# Substitutions in a minibinder against a bacterial DUF302 protein

The target is a bacterial DUF302 domain-containing protein.

Target sequence: MSQFVFSVPAKGDFETTVAQVTAALKVEGFGVLTTIDVAATLKAKLGIEGRPYVILGACNPHYAHQALEADPDIGALLPCNVVVRTEADGSVSVVFMDPAAVLGMVDRPQITALGIEVRDKLQRVADAVRG

Starting minibinder: SPAESERRLRAAVALKLKFLSSAFEHFYNDVKGGASEEQKKAFREFAQELLDEEQEKAERALEAIRKLSQ

Predicted starting complex, target first:
Amino acid sequence: MSQFVFSVPAKGDFETTVAQVTAALKVEGFGVLTTIDVAATLKAKLGIEGRPYVILGACNPHYAHQALEADPDIGALLPCNVVVRTEADGSVSVVFMDPAAVLGMVDRPQITALGIEVRDKLQRVADAVRG
Amino acid sequence: SPAESERRLRAAVALKLKFLSSAFEHFYNDVKGGASEEQKKAFREFAQELLDEEQEKAERALEAIRKLSQ
Repeated sequence: MSQFVFSVPAKGDFETTVAQVTAALKVEGFGVLTTIDVAATLKAKLGIEGRPYVILGACNPHYAHQALEADPDIGALLPCNVVVRTEADGSVSVVFMDPAAVLGMVDRPQITALGIEVRDKLQRVADAVRG
Repeated sequence: SPAESERRLRAAVALKLKFLSSAFEHFYNDVKGGASEEQKKAFREFAQELLDEEQEKAERALEAIRKLSQ
């Protein structure tokens, strides 16, 4: 269950880390299509106080196209989610959904290989921001 | 087969939704000690609404792809 994510500690504060993750994703060909600011939304809607916490949805159109060519039913799964959150001690963590695990469930060699390629790119994003 | 492909796709969507629900659960565990029972209930309802919305987006994308294939 817990093996579908991987995470790194960030070298910067929350706002810097979000910017660095976004920039590193862009270098690897990913655009951030969606943002859920969990802490801000829950404070505004419910009055719940929490530390900075955001969920990004990142998409690489090249890999989305490849997935659709290999299996047209699958390409719609590909924004990858990335969490940037502030821990209780004030440090910042970046948590990635593991696309190798997600796409590996499809059990097709071409899709499995694609998941591994995307995972390698997300590892480079993680390496770029880790403390 | 079409049925097998749909089953695998639904399993992958379920894993993706599990990532999102785990993120909300993590945030919930961080804040629950300072939250009222009313706030906890509202959080669970809000998180469920967001997860349902993501599920619906995935289903709409699947239907659109199927229509293009017909």

All structures and binding effects described here are inferred by computation, not observed in experiments.

## Glutamate in place of Leu15

The first mutant puts glutamate in place of Leu15, which sits on the binder's first helix against target Phe4, Val102 and Met105. The substitution is predicted to be neutral, so the starting sequence remains the working design. Glutamate keeps the Phe4 and Met105 contacts but loses Val102. The site is probably open enough for the charged tip to reach water.

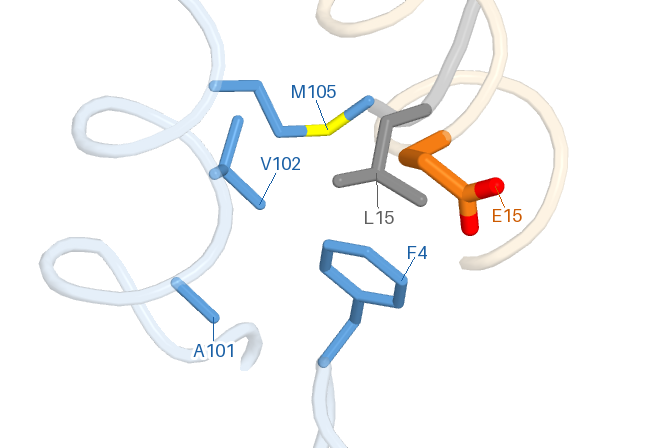
Glutamate (orange) in place of binder Leu15 (gray), with target Phe4, Val102 and Met105 (blue). Here and below, any dashes link polar atoms that lie close in one sampled model; the text goes by what most predictions agree on, which may be fewer bonds.

## Leucine in place of Val13

Binder Val13, also on the first helix, rests on target Leu77. With leucine there, the mutant scores level with the working design, and valine stays. Leucine only grazes target Ala76 and Leu77, so its extra carbon seems to add no useful packing.

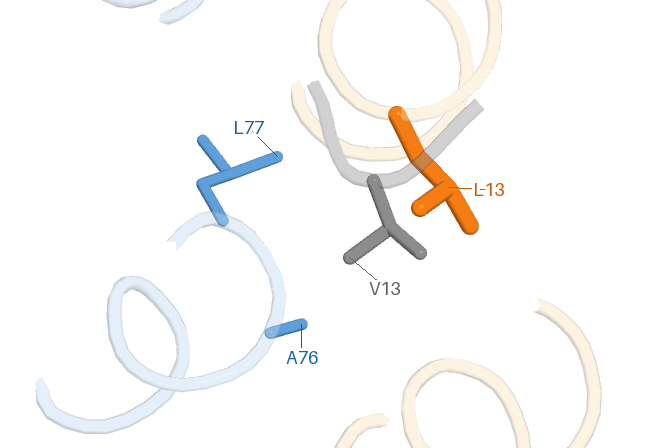
Leucine in place of binder Val13, beside target Ala76 and Leu77.

## Tryptophan in place of Phe46

On the binder's second helix, Phe46 lies against target Thr41, Leu42 and Lys45. Tryptophan in its place is predicted to be beneficial and joins the working design.

The indole keeps Thr41 and Leu42, leaves Lys45 and reaches target Ile36 and Val38. Covering more of this hydrophobic patch likely outweighs losses elsewhere, such as the contact between binder Phe24 and target Val38.

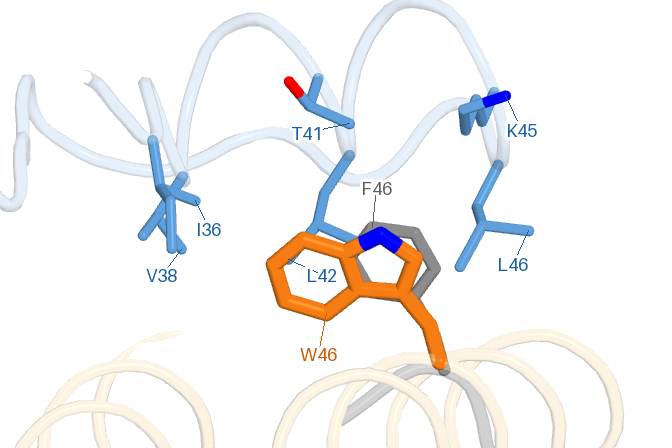
Tryptophan in place of binder Phe46, with target Ile36, Val38, Thr41, Leu42 and Lys45.

## Methionine in place of Val31

Next comes methionine in place of binder Val31, which touches target Ile48 from late in the first helix. This mutant scores far below the working design and is dropped. Methionine still meets Ile48, but binder Phe43 no longer does. The longer chain may disturb a snug corner where both helices share one target side chain.

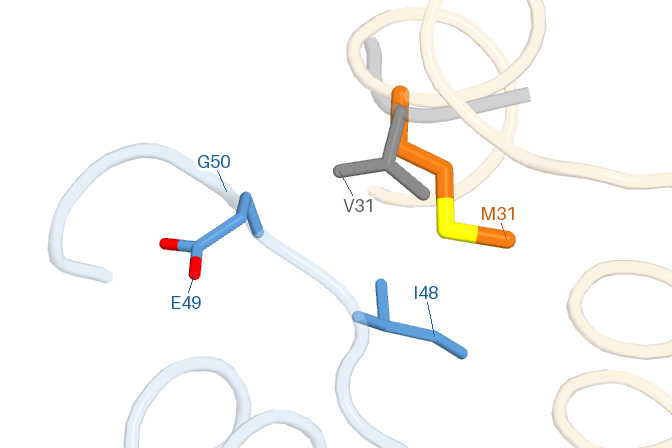
Methionine in place of binder Val31, near target Ile48, Glu49 and Gly50.

## Valine in place of Phe19, tyrosine in place of Asp30

Two first-helix residues change together. Valine replaces binder Phe19, which nestles among target Val5, Asn81, Val83, Val95, Phe96 and Met97, and tyrosine replaces binder Asp30, the salt-bridge partner of target Arg51.

The pair is predicted to be strongly deleterious and is discarded. No reliable bound arrangement emerges, so new contacts cannot be assigned. An underfilled pocket, a lost charge pair or both could be responsible.

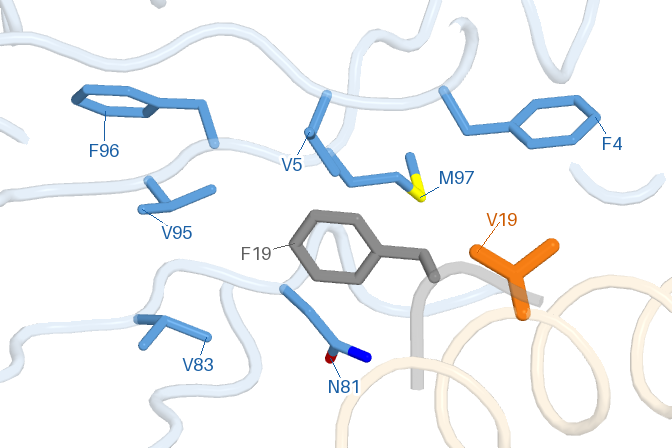
Valine in place of binder Phe19, with target Val5, Asn81, Val83, Val95, Phe96 and Met97.

## Methionine in place of Arg8 and Ala61, aspartate in place of Phe19

Here methionine replaces both binder Arg8, which contacts target Val106 and pairs with Asp107, and binder Ala61, which touches target Ala76 from the second helix. Aspartate replaces the binder's pocket-filling Phe19.

The result falls far below the working design, and none of the three is kept. The binder cannot be placed on the target with confidence. Burying a carboxylate in a largely hydrophobic pocket is a plausible cause, though the methionines may contribute.

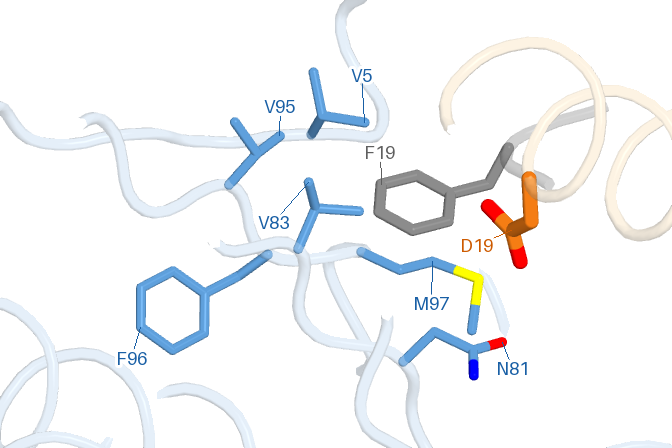
Aspartate in place of binder Phe19, laid onto the earlier design's pose, with target Val5, Val83, Val95 and Met97.

## Valine in place of Leu9 and Leu15

Two leucines on the binder's first helix become valine: Leu9, which contacts target Asp73 and Leu77, and Leu15, which contacts target Phe4, Val102 and Met105. The mutant scores above the working design, and both valines are carried forward.

Val9 touches target Asp73 and Val106, while Val15 retains Phe4 and Met105. Binder Ser5 gains a hydrogen bond to target Asp71, and binder Val13 and Lys18 pick up target Ala76 and Met1, respectively. Shorter side chains may let the helix settle better, but neither substitution can be credited alone.

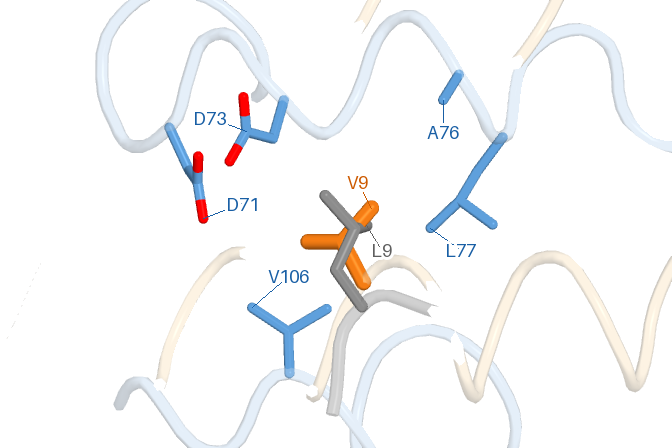
Valine in place of binder Leu9, with target Asp71, Asp73, Leu77 and Val106.

## Isoleucine in place of Ala11

Binder Ala11, on the first helix, only brushes target Met105. Isoleucine in its place is predicted to be strongly deleterious, so alanine stays.

Isoleucine does rest against Met105, but binder Ala12 loses its own contact there. Binder Arg8 also loses its salt bridge to target Asp107, and binder Lys16 its hydrogen bond to the target's Leu77 backbone. The added bulk probably wedges the helix out of position.

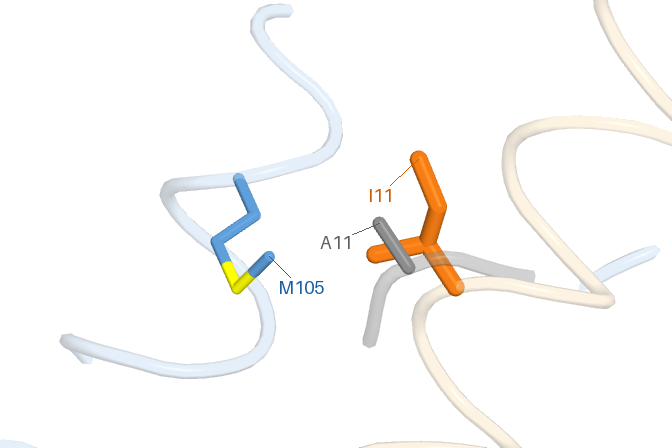
Isoleucine in place of binder Ala11, next to target Met105.

## Alanine in place of Ile65

Late in the binder's second helix, Ile65 leans on target Pro72 and Asp73. With alanine in its place, the mutant scores far above the working design and replaces it. Alanine touches the same two residues, and binder Val9 gains target Leu77. A methyl group may allow a closer fit, although these modest contact changes do not fully explain so large a gain.

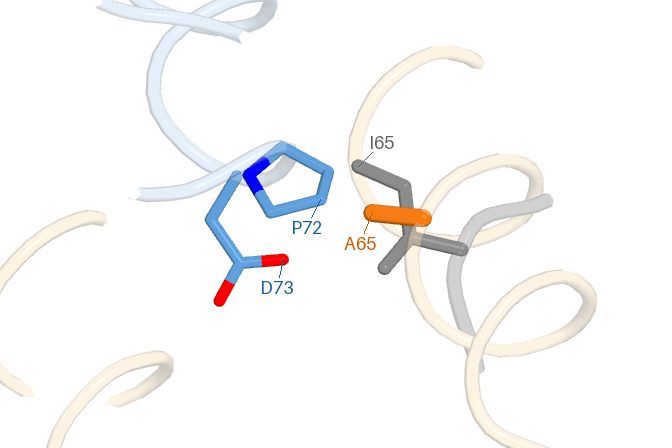
Alanine in place of binder Ile65, beside target Pro72 and Asp73.

## Tyrosine in place of Val15

This mutant has tyrosine in place of binder Val15, the neighbor of target Phe4 and Met105. It scores below the working design and is set aside. Tyrosine contacts target Phe4 and Val102 and hydrogen bonds to the Phe4 backbone, but it leaves Met105, and binder Val9 loses target Leu77. Accommodating the ring may shift the helix.

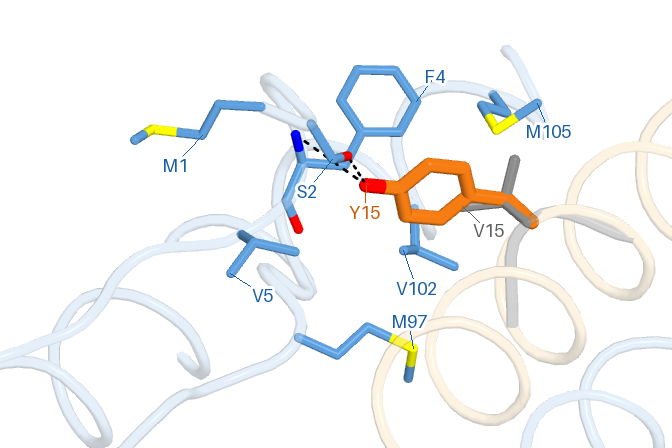
Tyrosine in place of binder Val15, with target Phe4, Val102 and Met105.

## Phenylalanine in place of Gln39

From the second helix, binder Gln39 hydrogen bonds to the backbone of target Leu46 and lies against Ile48. Phenylalanine here is predicted to be highly deleterious, and glutamine is retained.

The ring touches both target residues but cannot make the hydrogen bond. Binder Phe43 also loses target Ile48, and binder Leu20 loses target Asn81. Hydrophobic contact seems a poor trade for an amide that satisfies the target's backbone.

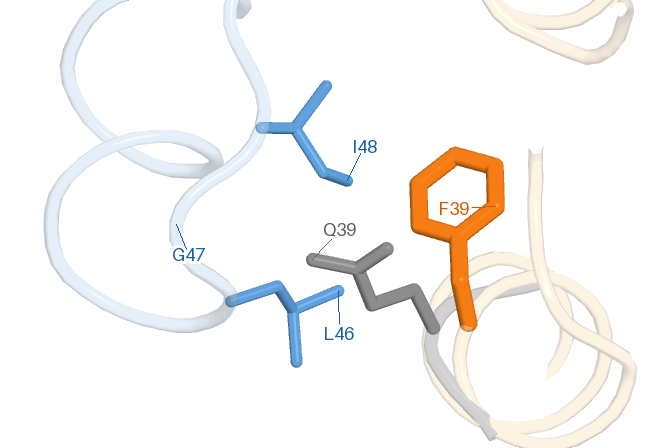
Phenylalanine in place of binder Gln39, near target Leu46, Gly47 and Ile48.

## Asparagine in place of His26

Binder His26, on the first helix, contacts target Tyr53 and Arg85. The prediction for asparagine in its place is neutral, leaving the working design unchanged. Asparagine stays against Arg85 and hydrogen bonds to Tyr53, which may make up for the lost ring packing.

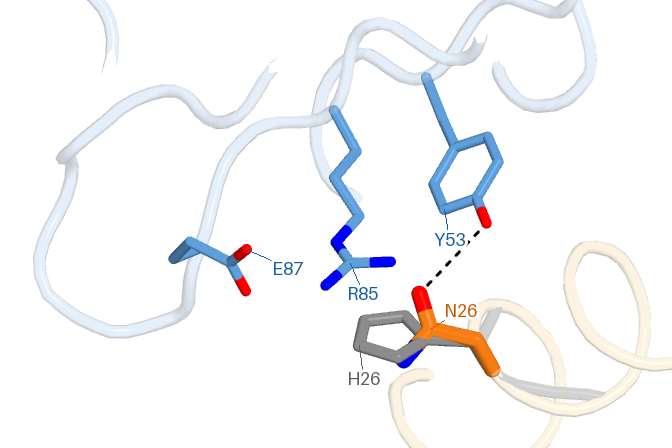
Asparagine in place of binder His26, with target Tyr53, Arg85 and Glu87.

## Histidine in place of Phe19, valine in place of Leu20

Histidine replaces binder Phe19 in its pocket, while valine replaces adjacent Leu20, which touches target Ile55 and Asn81. Together they score far below the working design and are rejected.

Histidine keeps target Val5, Asn81 and Met97 but loses Val83, Val95 and Phe96, and valine scarcely reaches Asn81. A smaller, more polar ring probably suits the pocket poorly, though the shortening at position 20 may matter too.

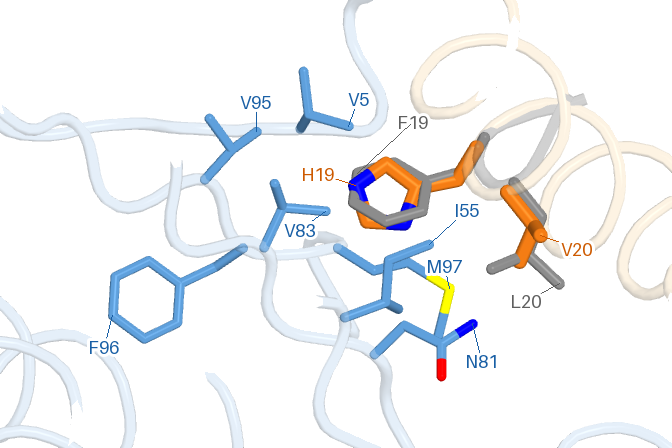
Histidine and valine in place of binder Phe19 and Leu20, with target Val5, Ile55, Asn81, Val83 and Met97.

## Glycine in place of Ala42, glutamine in place of Leu50, arginine in place of Ser69

All three substitutions lie on the binder's second helix. Glycine replaces Ala42, which touches target Leu46; glutamine replaces Leu50, which touches target Ile36; and arginine replaces Ser69, which has no consistent partner. The combination is predicted to be beneficial, and all three enter the working design.

Arg69 forms a salt bridge with target Asp73, and binder Ser5 gains a hydrogen bond to the same aspartate. Gly42 and Gln50 keep only glancing contacts. The new charge pair is a plausible source of the gain, but no mutant tests it alone.

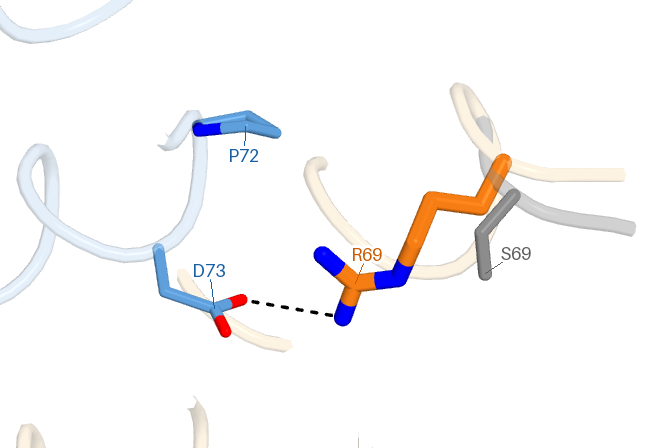
Arginine in place of binder Ser69, beside target Pro72 and Asp73.

## Lysine in place of Glu6 and Arg8

Early in the binder's first helix, lysine replaces both Glu6, which sits near the like-charged target Asp73, and Arg8, which contacts target Val106 and pairs with Asp107. The mutant scores about even with the working design and is not adopted.

Lys8 preserves arginine's contacts, including the salt bridge. Lys6 removes the repulsion but hardly reaches Asp73, and binder Ser5 loses its hydrogen bond there, so the effects may cancel.

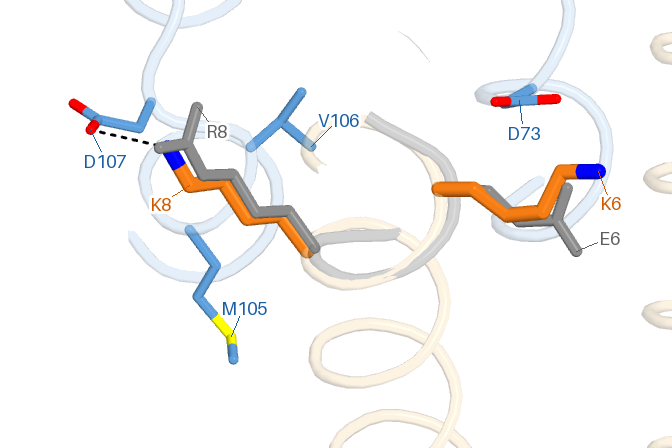
Lysines in place of binder Glu6 and Arg8, with target Asp73, Val106 and Asp107.

## Glutamate in place of Val15

Glutamate now goes in place of binder Val15, against target Phe4 and Met105. This is predicted to be neutral, and valine remains. Both contacts survive, though binder Lys18 and His26 lose target Met1 and Tyr53, respectively. As in the first mutant, partial exposure to water likely explains the tolerance for charge.

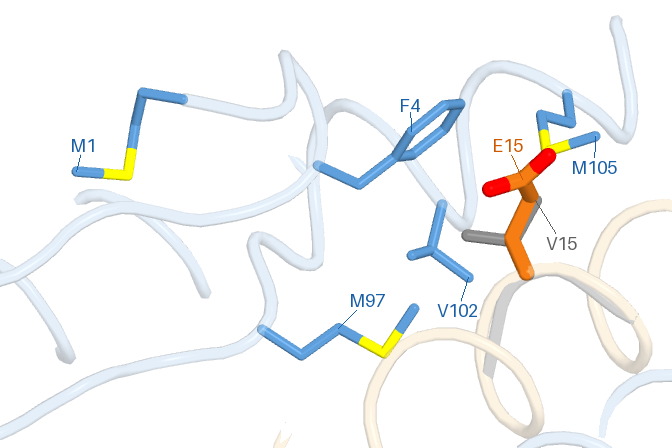
Glutamate in place of binder Val15, with target Met1, Phe4 and Met105.

## Valine in place of Ser5

Binder Ser5 hydrogen bonds to target Asp71 and Asp73 from the start of the first helix. Valine in its place scores on a par with the working design, so serine stays. Valine merely skims the aspartates, while binder Arg8 gains a hydrogen bond to the target's Val106 backbone and binder Leu68 meets target Pro72. These gains may offset the lost bonds.

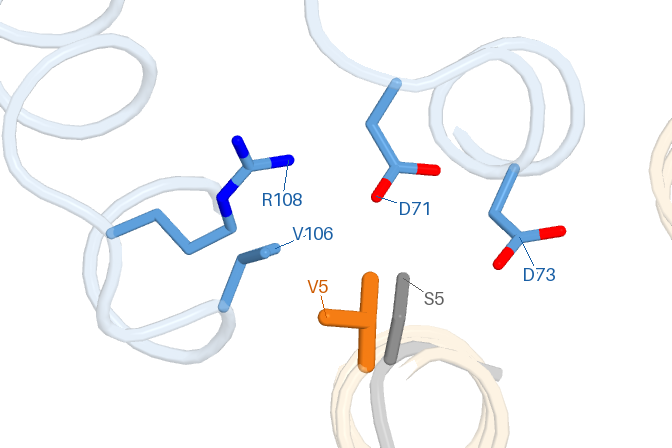
Valine in place of binder Ser5, near target Asp71, Asp73, Val106 and Arg108.

## Serine in place of Ala61

Binder Ala61 faces target Gly75 and Ala76 from the second helix. Serine there is predicted to be neutral and is not carried forward. It touches Ala76 and hydrogen bonds to its backbone, while binder Ala58 loses that residue. The bond may only repay the cost of taking a hydroxyl out of water.

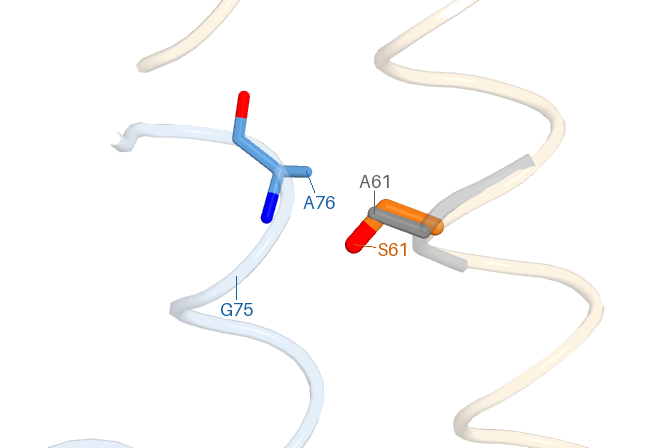
Serine in place of binder Ala61, beside target Gly75 and Ala76.

## Alanine in place of Lys18

Binder Lys18 lies along target Met1 from the first helix. With alanine in its place, the mutant scores much the same as the working design, which keeps lysine. Alanine makes almost no contact with Met1, suggesting that this interaction at the target's terminus contributes little.

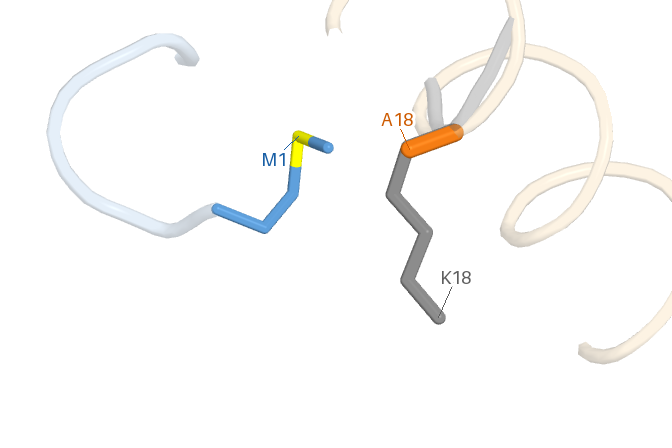
Alanine in place of binder Lys18, next to target Met1.

## The resulting design

The best design overall has valine in place of Leu9 and Leu15, glycine in place of Ala42, tryptophan in place of Phe46, glutamine in place of Leu50, alanine in place of Ile65 and arginine in place of Ser69. It scores far above the start, and its interface is predicted with confidence.

Final sequence: SPAESERRVRAAVAVKLKFLSSAFEHFYNDVKGGASEEQKKGFREWAQEQLDEEQEKAERALEAARKLRQ

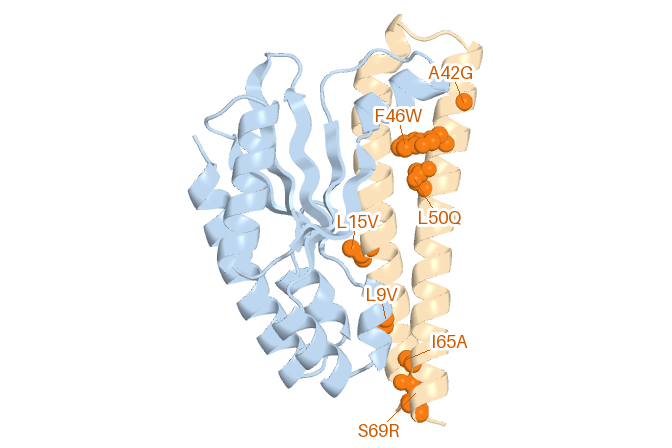
The whole final complex, with the target pale blue, the binder pale orange and side chains that differ from the start as orange spheres.

## What this target wants from a binder

The predictions favor large aromatic side chains on the target's hydrophobic patches. Tryptophan at binder position 46 outperforms phenylalanine over target Ile36, Val38 and Leu42. Binder Phe19 fills the pocket around target Val83, Val95 and Met97, and every mutant replacing it scores far lower, although each carries other substitutions. Binder Phe24 and Phe27 extend the modelled packing, and binder Lys16 bonds to the target backbone from Leu77 to Pro79, but these three are untested.

Where the helices run close to the target, the predictions favor compact residues: alanine at binder positions 11 and 65, and valine at 31. Valines at 9 and 15 are favored as a pair.

Among polar contacts, the favored design keeps binder Gln39 against the backbone of target Leu46. It also has positive residues at binder positions 8 and 69 facing target Asp107 and Asp73, though neither salt bridge is tested alone. Binder positions 5, 13, 18, 26 and 61 each tolerate a single substitution, and 15 accepts glutamate.

The predictions argue against extra bulk at binder positions 11, 31 and 65, aromatic rings at 15 and 39, and probably small or polar residues at 19. A new contact is best judged together with the neighboring contacts it displaces.